# Designing an antibody Fv against a Rickettsia hoogstraalii prophage antirepressor

Target, the prophage antirepressor or possibly one domain of it: MEQNKLVVFGSKKIRRIWHAEEWYFSVVDIVEALTDSPTPRQYWGKVKQREFIDLQLSPIWIQLKLEAADGKKYATDCANTESLFRIIQSIPSPKAEPFKRWLAKVAEPRGTPLKY

Starting Fv: VH: EVQLQESGPSLVKPSQTLSLTCSVTGDSVKDDIWSWIRKFPGNKLEYMGYILPGGSTHYHPSLKSRISITRDTSKNQYYLQLNSVTTEDTATYYCASGFGYVWGAGTTVTVSS VL: DIVLTQSPATLSVTPGDSVSLSCRASQSVGNNLHWYQQKSHESPRLLIKYASILLSGIPSRFSGSGSGTDFTLSINSVETEDFGMYFCQQRLGLPVTFGGGTKLEIK

Folding the sequences together gives this model.
Amino acid sequence: MEQNKLVVFGSKKIRRIWHAEEWYFSVVDIVEALTDSPTPRQYWGKVKQREFIDLQLSPIWIQLKLEAADGKKYATDCANTESLFRIIQSIPSPKAEPFKRWLAKVAEPRGTPLKY
Amino acid sequence: EVQLQESGPSLVKPSQTLSLTCSVTGDSVKDDIWSWIRKFPGNKLEYMGYILPGGSTHYHPSLKSRISITRDTSKNQYYLQLNSVTTEDTATYYCASGFGYVWGAGTTVTVSS
Amino acid sequence: DIVLTQSPATLSVTPGDSVSLSCRASQSVGNNLHWYQQKSHESPRLLIKYASILLSGIPSRFSGSGSGTDFTLSINSVETEDFGMYFCQQRLGLPVTFGGGTKLEIK
């Protein structure tokens, strides 16, 4: 049960939450995994401002409360699979292609076993 | 406001290494993607490569064997090193934030004996 | 590499004319197509991001359209300050690539 809230890409842990009948993933965790940024929130902030604040009529991300390392829950930008594919396009990383394949597997609905 | 300024030699001899510095103000080098882009005589642009916030790099395949992009976060600078230059490397070199959101003024480098 | 082909290579016009500049990608880039302007003795500047979104401060006579492989930059009623080079860029695929450019010049 608790393991379904945390998935792993390479050596990086990525938080997720079941919301509105699908998985939502922490965007900053994904940004860190794709870029190895020591400051993924600051970089994500720039990506938001440059790429998304002007481009779409509906939000690509929503805020959901996720558990942080201190055990407390904080409002965190989260995105579903569809929105993540758009976000990844704005972060050209060599890890992007293997990440997309990984994402398709871990985002399966609960009725389908995940293969990793 | 983010500002970028290139510095380095304007003349380099063939077979030598071209080394350029980009000094960044108004932002921290560790917090963004930083690019090197060059414009050849004849107005052709080439995206040379970039450095990610985590320090990983990606280079144009034609340059991969002789290019290096590095940074010094304590000086808020990032660098281009291009080995074994030829006259074909004569160009105006730009540093840029992201993939071209803010550009430096550019520095013209001539490769000539 | 994703090749961006710009046409025409040179476009000679009189101020007041309306013009269209073409950029064609060798494979689909979705809307990941961005337009830059470079005037003489200046650095390039980003005009349009994601095919159609004007950056703040860019005159409304500029517009962009297209998706997939075929993209257009339009300038309604060209002004003398608009002459210079125009480049398209994609960054969906690595390496990031630019088009060969279109020179907009006075007739």
């Amino acid at each position: 049960m608790e393991q379904n809230k945390l998935v792993v890409f390479g050596s990086k842990k990525i938080r997720r939450i079941w919301h509105a009948e699908e998985w939502y993933f922490s965007v900053v965790d994904i940004v860190e995994a794709l870029t190895d940024s020591p400051t993924p929130r600051q970089y994500w902030g720039k990506v938001k401002q440059r790429e998304f604040i002007d481009l779409q009529l509906s939000p690509i991300w929503i805020q959901l409360k996720l558990e942080a390392a201190d055990g407390k829950k904080y409002a965190t930008d989260c995105a579903n699979t569809e929105s993540l594919f758009r976000i990844i396009q704005s972060i050209p990383s060599p890890k992007a292609e293997p990440f997309k394949r990984w994402l398709a597997k871990v985002a399966e609905p609960r009725g389908t076993p995940l293969k990793y | 406001e983010v500002q970028l300024q290139e510095s380095g030699p304007s003349l380099v001899k063939p077979s030598q290494t071209l080394s350029l510095t980009c000094s960044v103000t108004g932002d921290s080098v560790k917090d963004d993607i930083w690019s090197w882009i060059r414009k050849f005589p004849g107005n052709k642009l080439e995206y040379m490569g970039y450095i990610l916030p985590g320090g990983s790099t990606h280079y144009h395949p034609s340059l991969k064997s002789r290019i290096s992009i590095t940074r010094d976060t304590s000086k808020n600078q990032y660098y281009l090193q291009l080995n074994s230059v030829t006259t074909e490397d004569t160009a105006t070199y730009y540093c840029a934030s992201g993939f071209g959101y803010v550009w430096g003024a550019g520095t013209t480098v001539t490769v000539s004996s | 590499d994703i090749v961006l082909t710009q046409s025409p290579a040179t476009l000679s016009v009189t101020p007041g004319d309306s013009v269209s500049l073409s950029c064609r990608a060798s494979q689909s880039v979705g809307n990941n197509l961005h337009w830059y302007q470079q005037k003489s003795h200046e650095s390039p500047r980003l005009l349009i991001k994601y095919a159609s979104i004007l950056l703040s401060g860019i005159p409304s006579r500029f517009s962009g359209s297209g998706s997939g492989t075929d993209f257009t930059l339009s300038i309604n009623s060209v002004e003398t300050e608009d002459f210079g080079m125009y480049f398209c860029q994609q960054r969906l695929g690595l390496p990031v690539t630019f088009g060969g450019g279109t020179k907009l010049e006075i007739k």

Binder residues are marked HC (heavy chain) or LC (light chain), and numbering is sequential along each chain. Nothing here has been tested at the bench: structures and effects on binding alike come from computation.

The site spans helices and loops in three stretches of the target. The first includes T35, D36, S37, T39, Q42 and Y43. The second is rich in charge, with K46, R50, E51 and D54. The third runs from Q89 and S90 into a loop formed by P92, S93 and P94.

Each candidate is built from the template, the best design so far, and compared with it. The starting Fv is the first template.

## HC Y101R

HC Y101, in CDR-H3, lies against target R50 and E51 and hydrogen-bonds to E51. With arginine in its place, predicted binding is much weaker. The candidate has no reliable pose, so its contacts are unknown. Arginine could in principle pair with target E51, but it gives up the aromatic ring and may be repelled by the adjacent target R50.

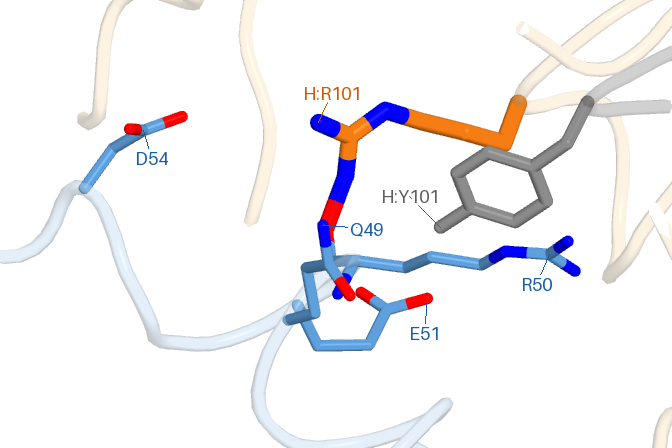
HC Y101R, with the old side chain in gray, the new one in orange, and target Q49, R50, E51 and D54 in blue. Each close-up shows one of several predicted models, with close polar atoms joined by dashes; some don't hold up in repeat predictions, and the text doesn't count them.

## HC L52Y

This change puts tyrosine at HC L52, a CDR-H2 residue resting on target T35. The candidate underperforms in silico. Its placement on the target is uncertain, though one possible reason is that the longer, rigid ring fits poorly where leucine sits.

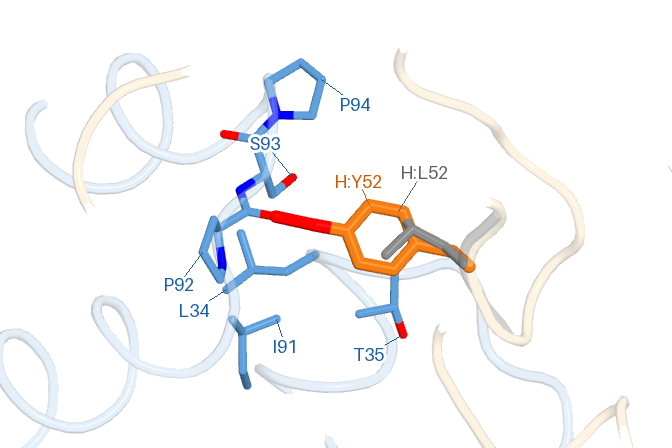
HC L52Y beside target L34, T35 and I91 to P94.

## HC K30S and LC L92Y

HC K30 in CDR-H1, which only grazes target T39 and Q42, becomes serine. LC L92 in CDR-L3, which leans on target Q89, becomes tyrosine. The pair is far inferior by the score and yields no dependable structure. Either the loss of the long lysine or the added bulk near target Q89 could be responsible.

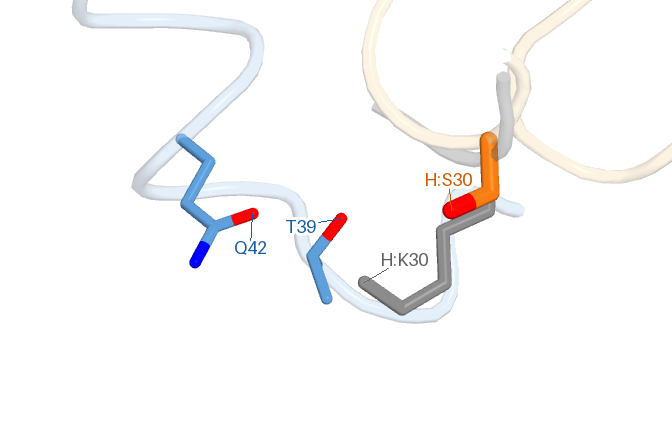
HC K30S with target T39 and Q42.

## LC L94M

In CDR-L3, LC L94 sits against target P94. Replacing it with methionine leaves predicted binding about the same, and the template is kept. Methionine makes only glancing contact with target P92, and the hydrogen bond from HC Y50 to that residue's backbone disappears. This suggests that the position tolerates another nonpolar chain of similar size, and that the hydrogen bond is dispensable.

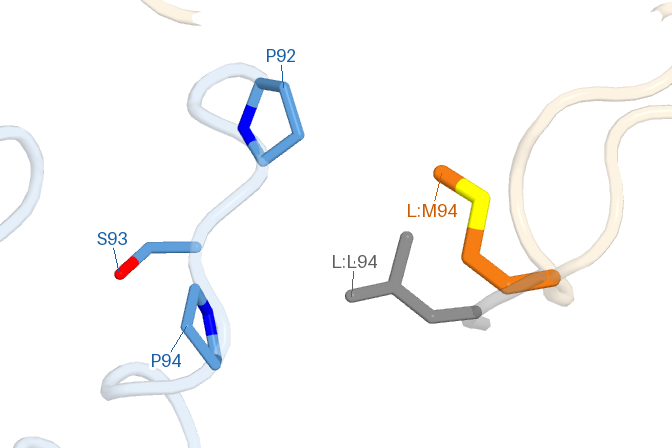
LC L94M at target P92, S93 and P94.

## HC P53R

HC P53 in CDR-H2 nestles among target T35, S37 and Y43. Arginine here is predicted to impair binding severely. No trustworthy pose emerges, but a long, charged side chain is probably hard to accommodate in a space occupied by a compact ring.

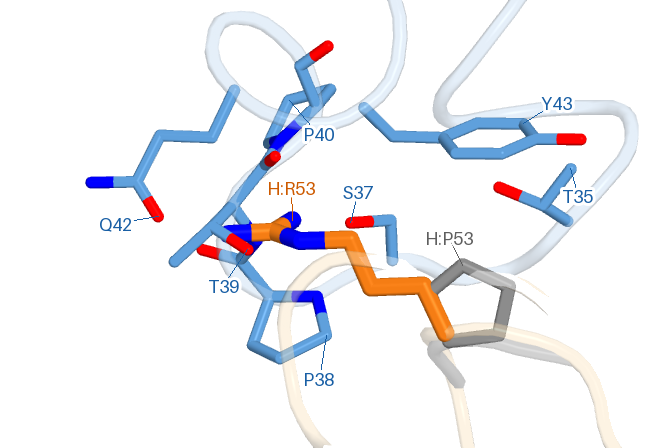
HC P53R overlaid on the template's pose, near target T35, S37, T39, Q42 and Y43.

## HC D32M

Methionine replaces HC D32, a CDR-H1 residue that lies along target K46 and forms a salt bridge with target R50. The candidate underperforms by a wide margin in silico. Its contacts cannot be assigned with confidence. The likely cost is the carboxylate, since methionine offers no charge to complement these basic residues.

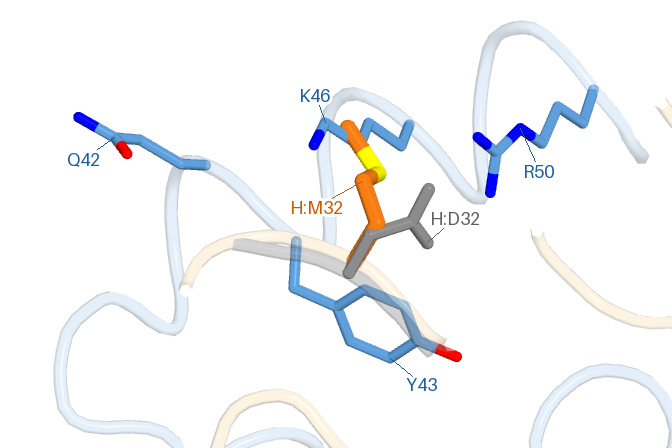
HC D32M overlaid on the template's pose, with target Q42, Y43, K46 and R50.

## HC P53Y and LC L94F

Aromatic rings replace both HC P53, which contacts target T35, S37 and Y43, and LC L94, which contacts target P94. Predicted binding is far weaker, and the pose is unresolved. Crowding at HC position 53 would agree with the arginine result, but the LC phenylalanine may also contribute.

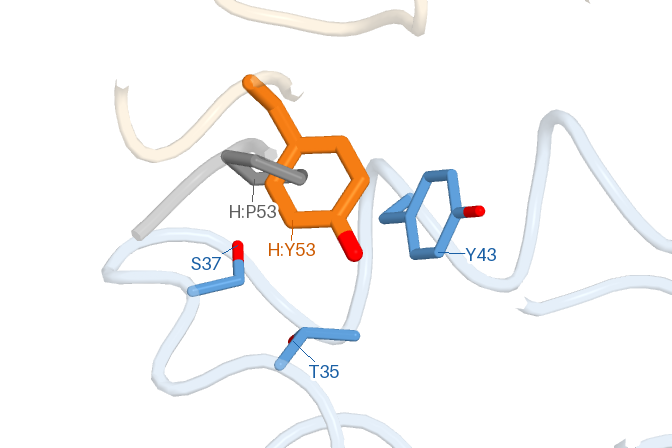
HC P53Y with target T35, S37 and Y43.

## HC P53V

Here HC P53, against target T35, S37 and Y43, becomes valine. The candidate greatly outperforms the template in silico and takes its place.

Valine touches the same target residues, while the surrounding contacts shift. HC K30 settles against target T39 and gains a backbone hydrogen bond to it, and HC L52 moves from target T35 to P92. The backbone hydrogen bonds linking HC D31 with target K46 and HC Y50 with target P92 are lost. A plausible reading is that valine is small and nonpolar enough to fill the same space, while freeing the loop from proline's backbone constraint.

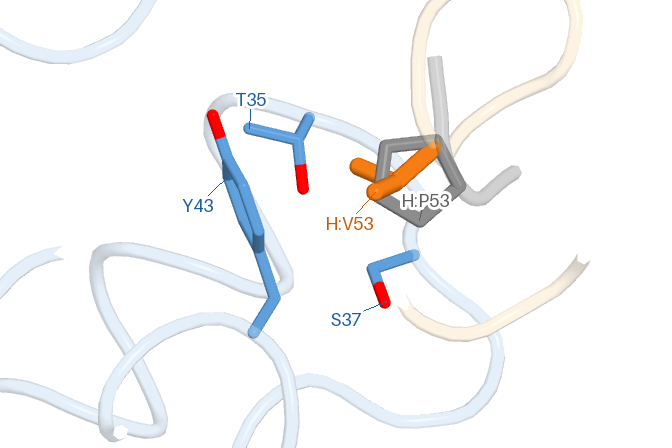
HC P53V with target T35, S37 and Y43.

## HC G54K and LC Y50Q

In the template, which now carries HC V53, the CDR-H2 residue HC G54 brushes target T35, D36 and S37. LC Y50 in CDR-L2 both rests on target E51 and hydrogen-bonds to it. Changing them to lysine and glutamine, respectively, is predicted to impair binding greatly. There is no reliable pose to inspect. Lysine may crowd a closely approaching loop, or glutamine may fail to replace the tyrosine ring; this candidate cannot separate the two.

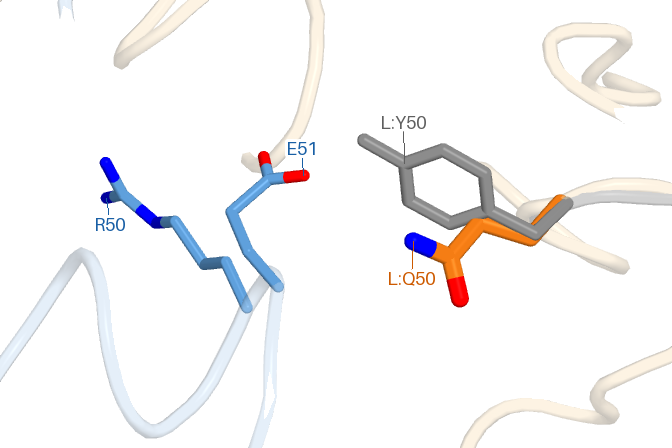
LC Y50Q overlaid on the template's pose, beside target R50 and E51.

## HC G54D and HC S56T

Both changes fall in CDR-H2, where HC G54 skims target T35, D36 and S37 and HC S56 meets target P94. By the score, the candidate is far inferior.

The new aspartate presses against target D36, bringing negative charges together. The threonine holds no lasting contact, and HC K30 loses its backbone hydrogen bond to target T39. Repulsion is a likely explanation, although the contact lost at target P94 may share the blame.

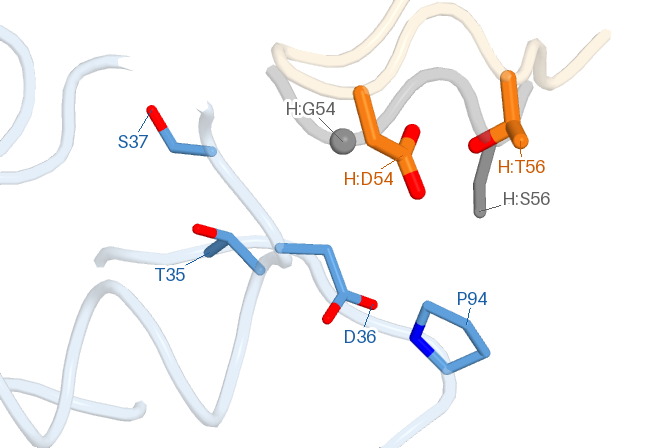
HC G54D and HC S56T with target T35, D36, S37 and P94.

## HC I33D and LC P95R

HC I33 in CDR-H1, which lies against target Y43 and P92, becomes aspartate. LC P95 in CDR-L3, which has no persistent target contact, becomes arginine. Predicted binding is stronger, and both changes join HC V53 in the template.

The aspartate stays against target Y43 and adds a hydrogen bond to it, a natural pairing for a carboxylate and a tyrosine hydroxyl. The arginine makes no steady contact, but its neighbor LC L94 now lies along target P92, S93 and P94. HC S56 leaves target P94, and HC K30 loses its backbone hydrogen bond to target T39. The gain could come from the new hydrogen bond, a repositioned CDR-L3, or both.

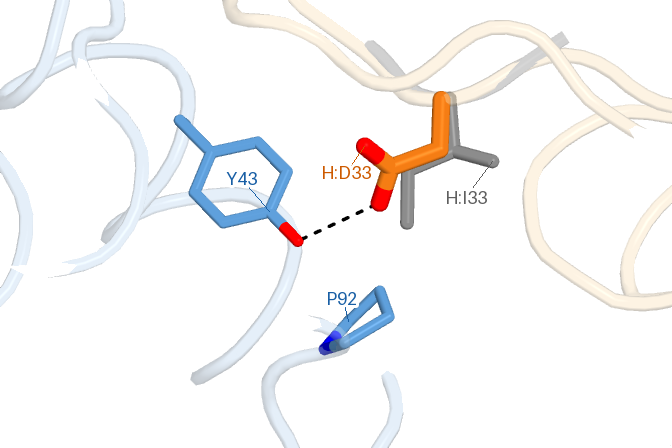
HC I33D with target Y43 and P92.

## HC D33V

Valine replaces the newly installed HC D33, which touches and hydrogen-bonds to target Y43. This candidate underperforms badly in silico. Valine keeps the contact with target Y43 but cannot make the hydrogen bond, and a regained backbone bond between HC D31 and target K46 does not compensate. In this template, nonpolar contact alone appears insufficient at HC position 33.

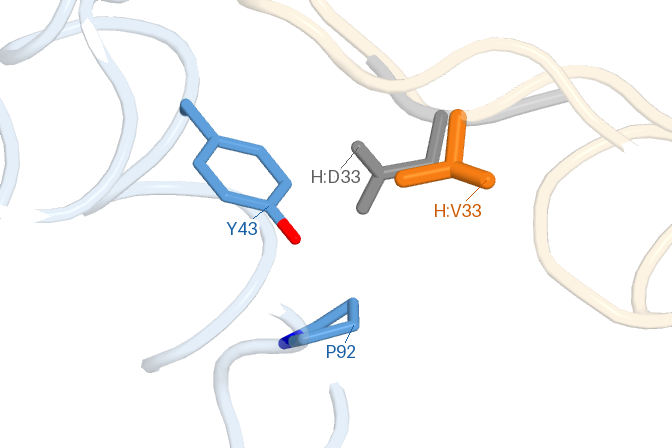
HC D33V with target Y43 and P92.

## HC D32A and LC N32A

Alanine replaces both HC D32, which contacts target K46 and pairs with target R50, and LC N32, a CDR-L1 residue with no stable target contact. The result is far inferior by the score, and the Fv cannot be placed with confidence. Losing the salt bridge is the likelier cause, given HC D32M, but an indirect role for LC N32 is not excluded.

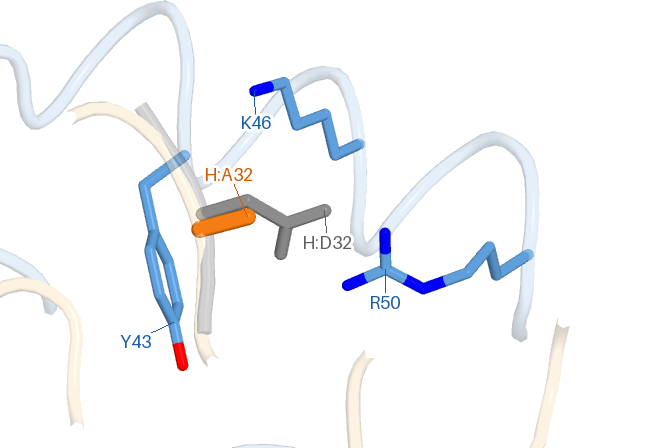
HC D32A with target Y43, K46 and R50.

## HC S97K

HC S97 in CDR-H3 only just reaches target R50. Lysine at this position makes predicted binding much weaker.

The lysine also touches target R50 only lightly. Elsewhere, HC D33 gains a salt bridge with target R50, HC D31 meets target K46, and HC K30 leaves target T39. These contacts do not explain so large a drop. Added bulk and positive charge near an arginine are possible causes.

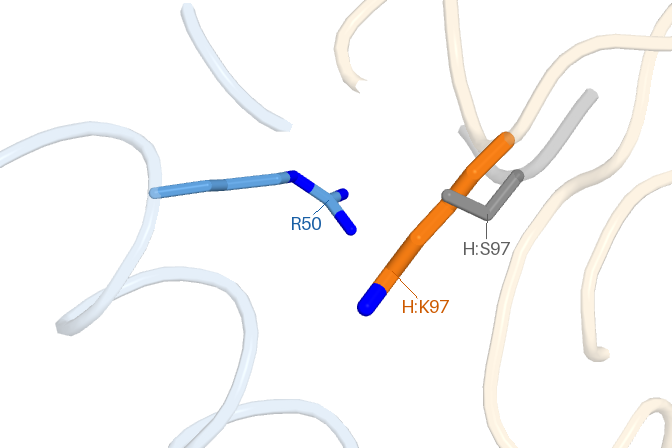
HC S97K beside target R50.

## HC D32N

Asparagine preserves the shape of HC D32, which lies on target K46 and forms the salt bridge with target R50, but removes its charge. The change is predicted to impair binding.

The amide still rests on target K46 and now hydrogen-bonds to target R50, while HC K30 loses contact with target T39. The penalty is milder than in the candidates with methionine or alanine here, suggesting that a neutral hydrogen bond partly substitutes for the ion pair.

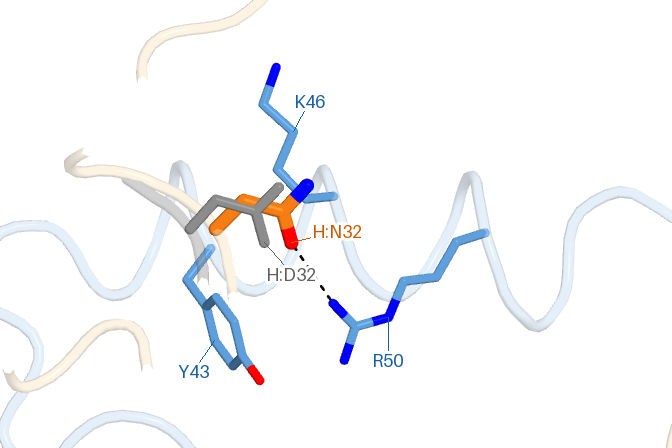
HC D32N with target Y43, K46 and R50.

## HC L52Y alongside HC D33, HC V53 and LC R95

In this template, HC L52 rests on target P92 rather than T35. With tyrosine there, the candidate underperforms in silico, as it does in the starting background.

The ring spreads across target P92, S93 and P94. HC D31 gains contact with target T39 and a backbone hydrogen bond to target K46, and HC D33 reaches target P92. In exchange, LC L94 loses target P92, HC K30 loses target T39, and HC D31 loses target Q42. The larger ring may win its contacts by disturbing the fit of other residues.

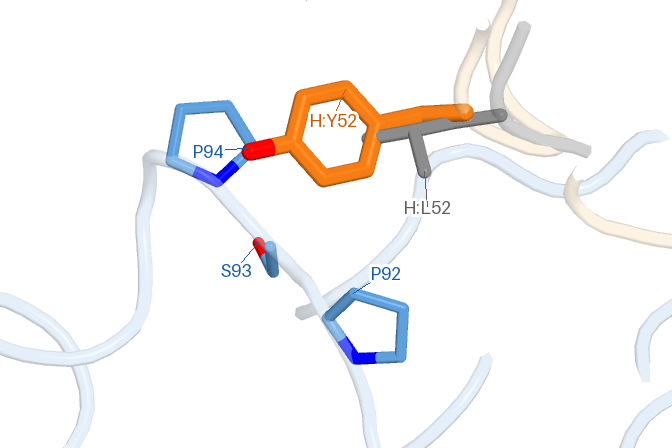
HC L52Y with target P92, S93 and P94.

## Final design: HC I33D, HC P53V and LC P95R

The best design overall: VH: EVQLQESGPSLVKPSQTLSLTCSVTGDSVKDDDWSWIRKFPGNKLEYMGYILVGGSTHYHPSLKSRISITRDTSKNQYYLQLNSVTTEDTATYYCASGFGYVWGAGTTVTVSS VL: DIVLTQSPATLSVTPGDSVSLSCRASQSVGNNLHWYQQKSHESPRLLIKYASILLSGIPSRFSGSGSGTDFTLSINSVETEDFGMYFCQQRLGLRVTFGGGTKLEIK

It far outperforms the starting Fv in silico, and its interface is predicted with confidence.

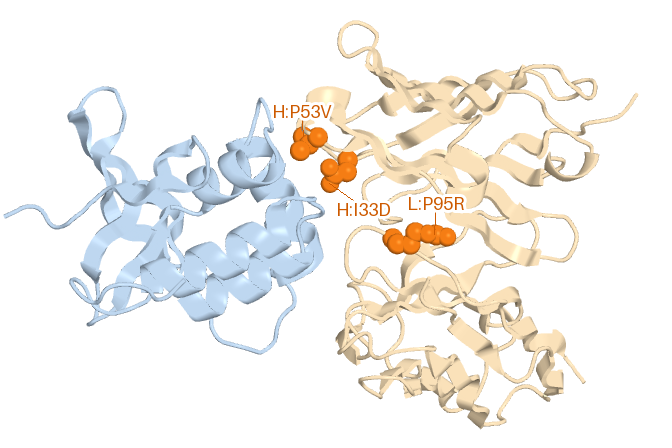
The final complex, with the target in pale blue, the binder in pale orange, and HC I33D, HC P53V and LC P95R as orange spheres.

## What this target wants from a binder

The predictions favor an acidic CDR-H1. The clearest support is for aspartate at HC 32, pairing with target R50, and at HC 33, hydrogen-bonding to target Y43. They also favor a compact nonpolar residue at HC 53, against target T35, S37 and Y43, where valine is the best of those tried.

Tyrosine is preferred to arginine at HC 101, beside target R50. The target loop from P92 to P94 is met by hydrophobic side chains: HC L52, HC F99 and LC L94. The modelled interface also joins HC D27 to target K46, HC D31 to target T39, LC K49 to target D54, and LC Y50 to target E51 and S90, though no single change tests these polar contacts.

The predictions disfavor removing the charge at HC 32 or 33, large side chains at HC 52 or 53, and positive charge near target R50 at HC 97 or 101. Glycine looks safest at HC 54, where an acid would face target D36, but that evidence comes only from paired changes. Additional contacts do not by themselves mean stronger predicted binding.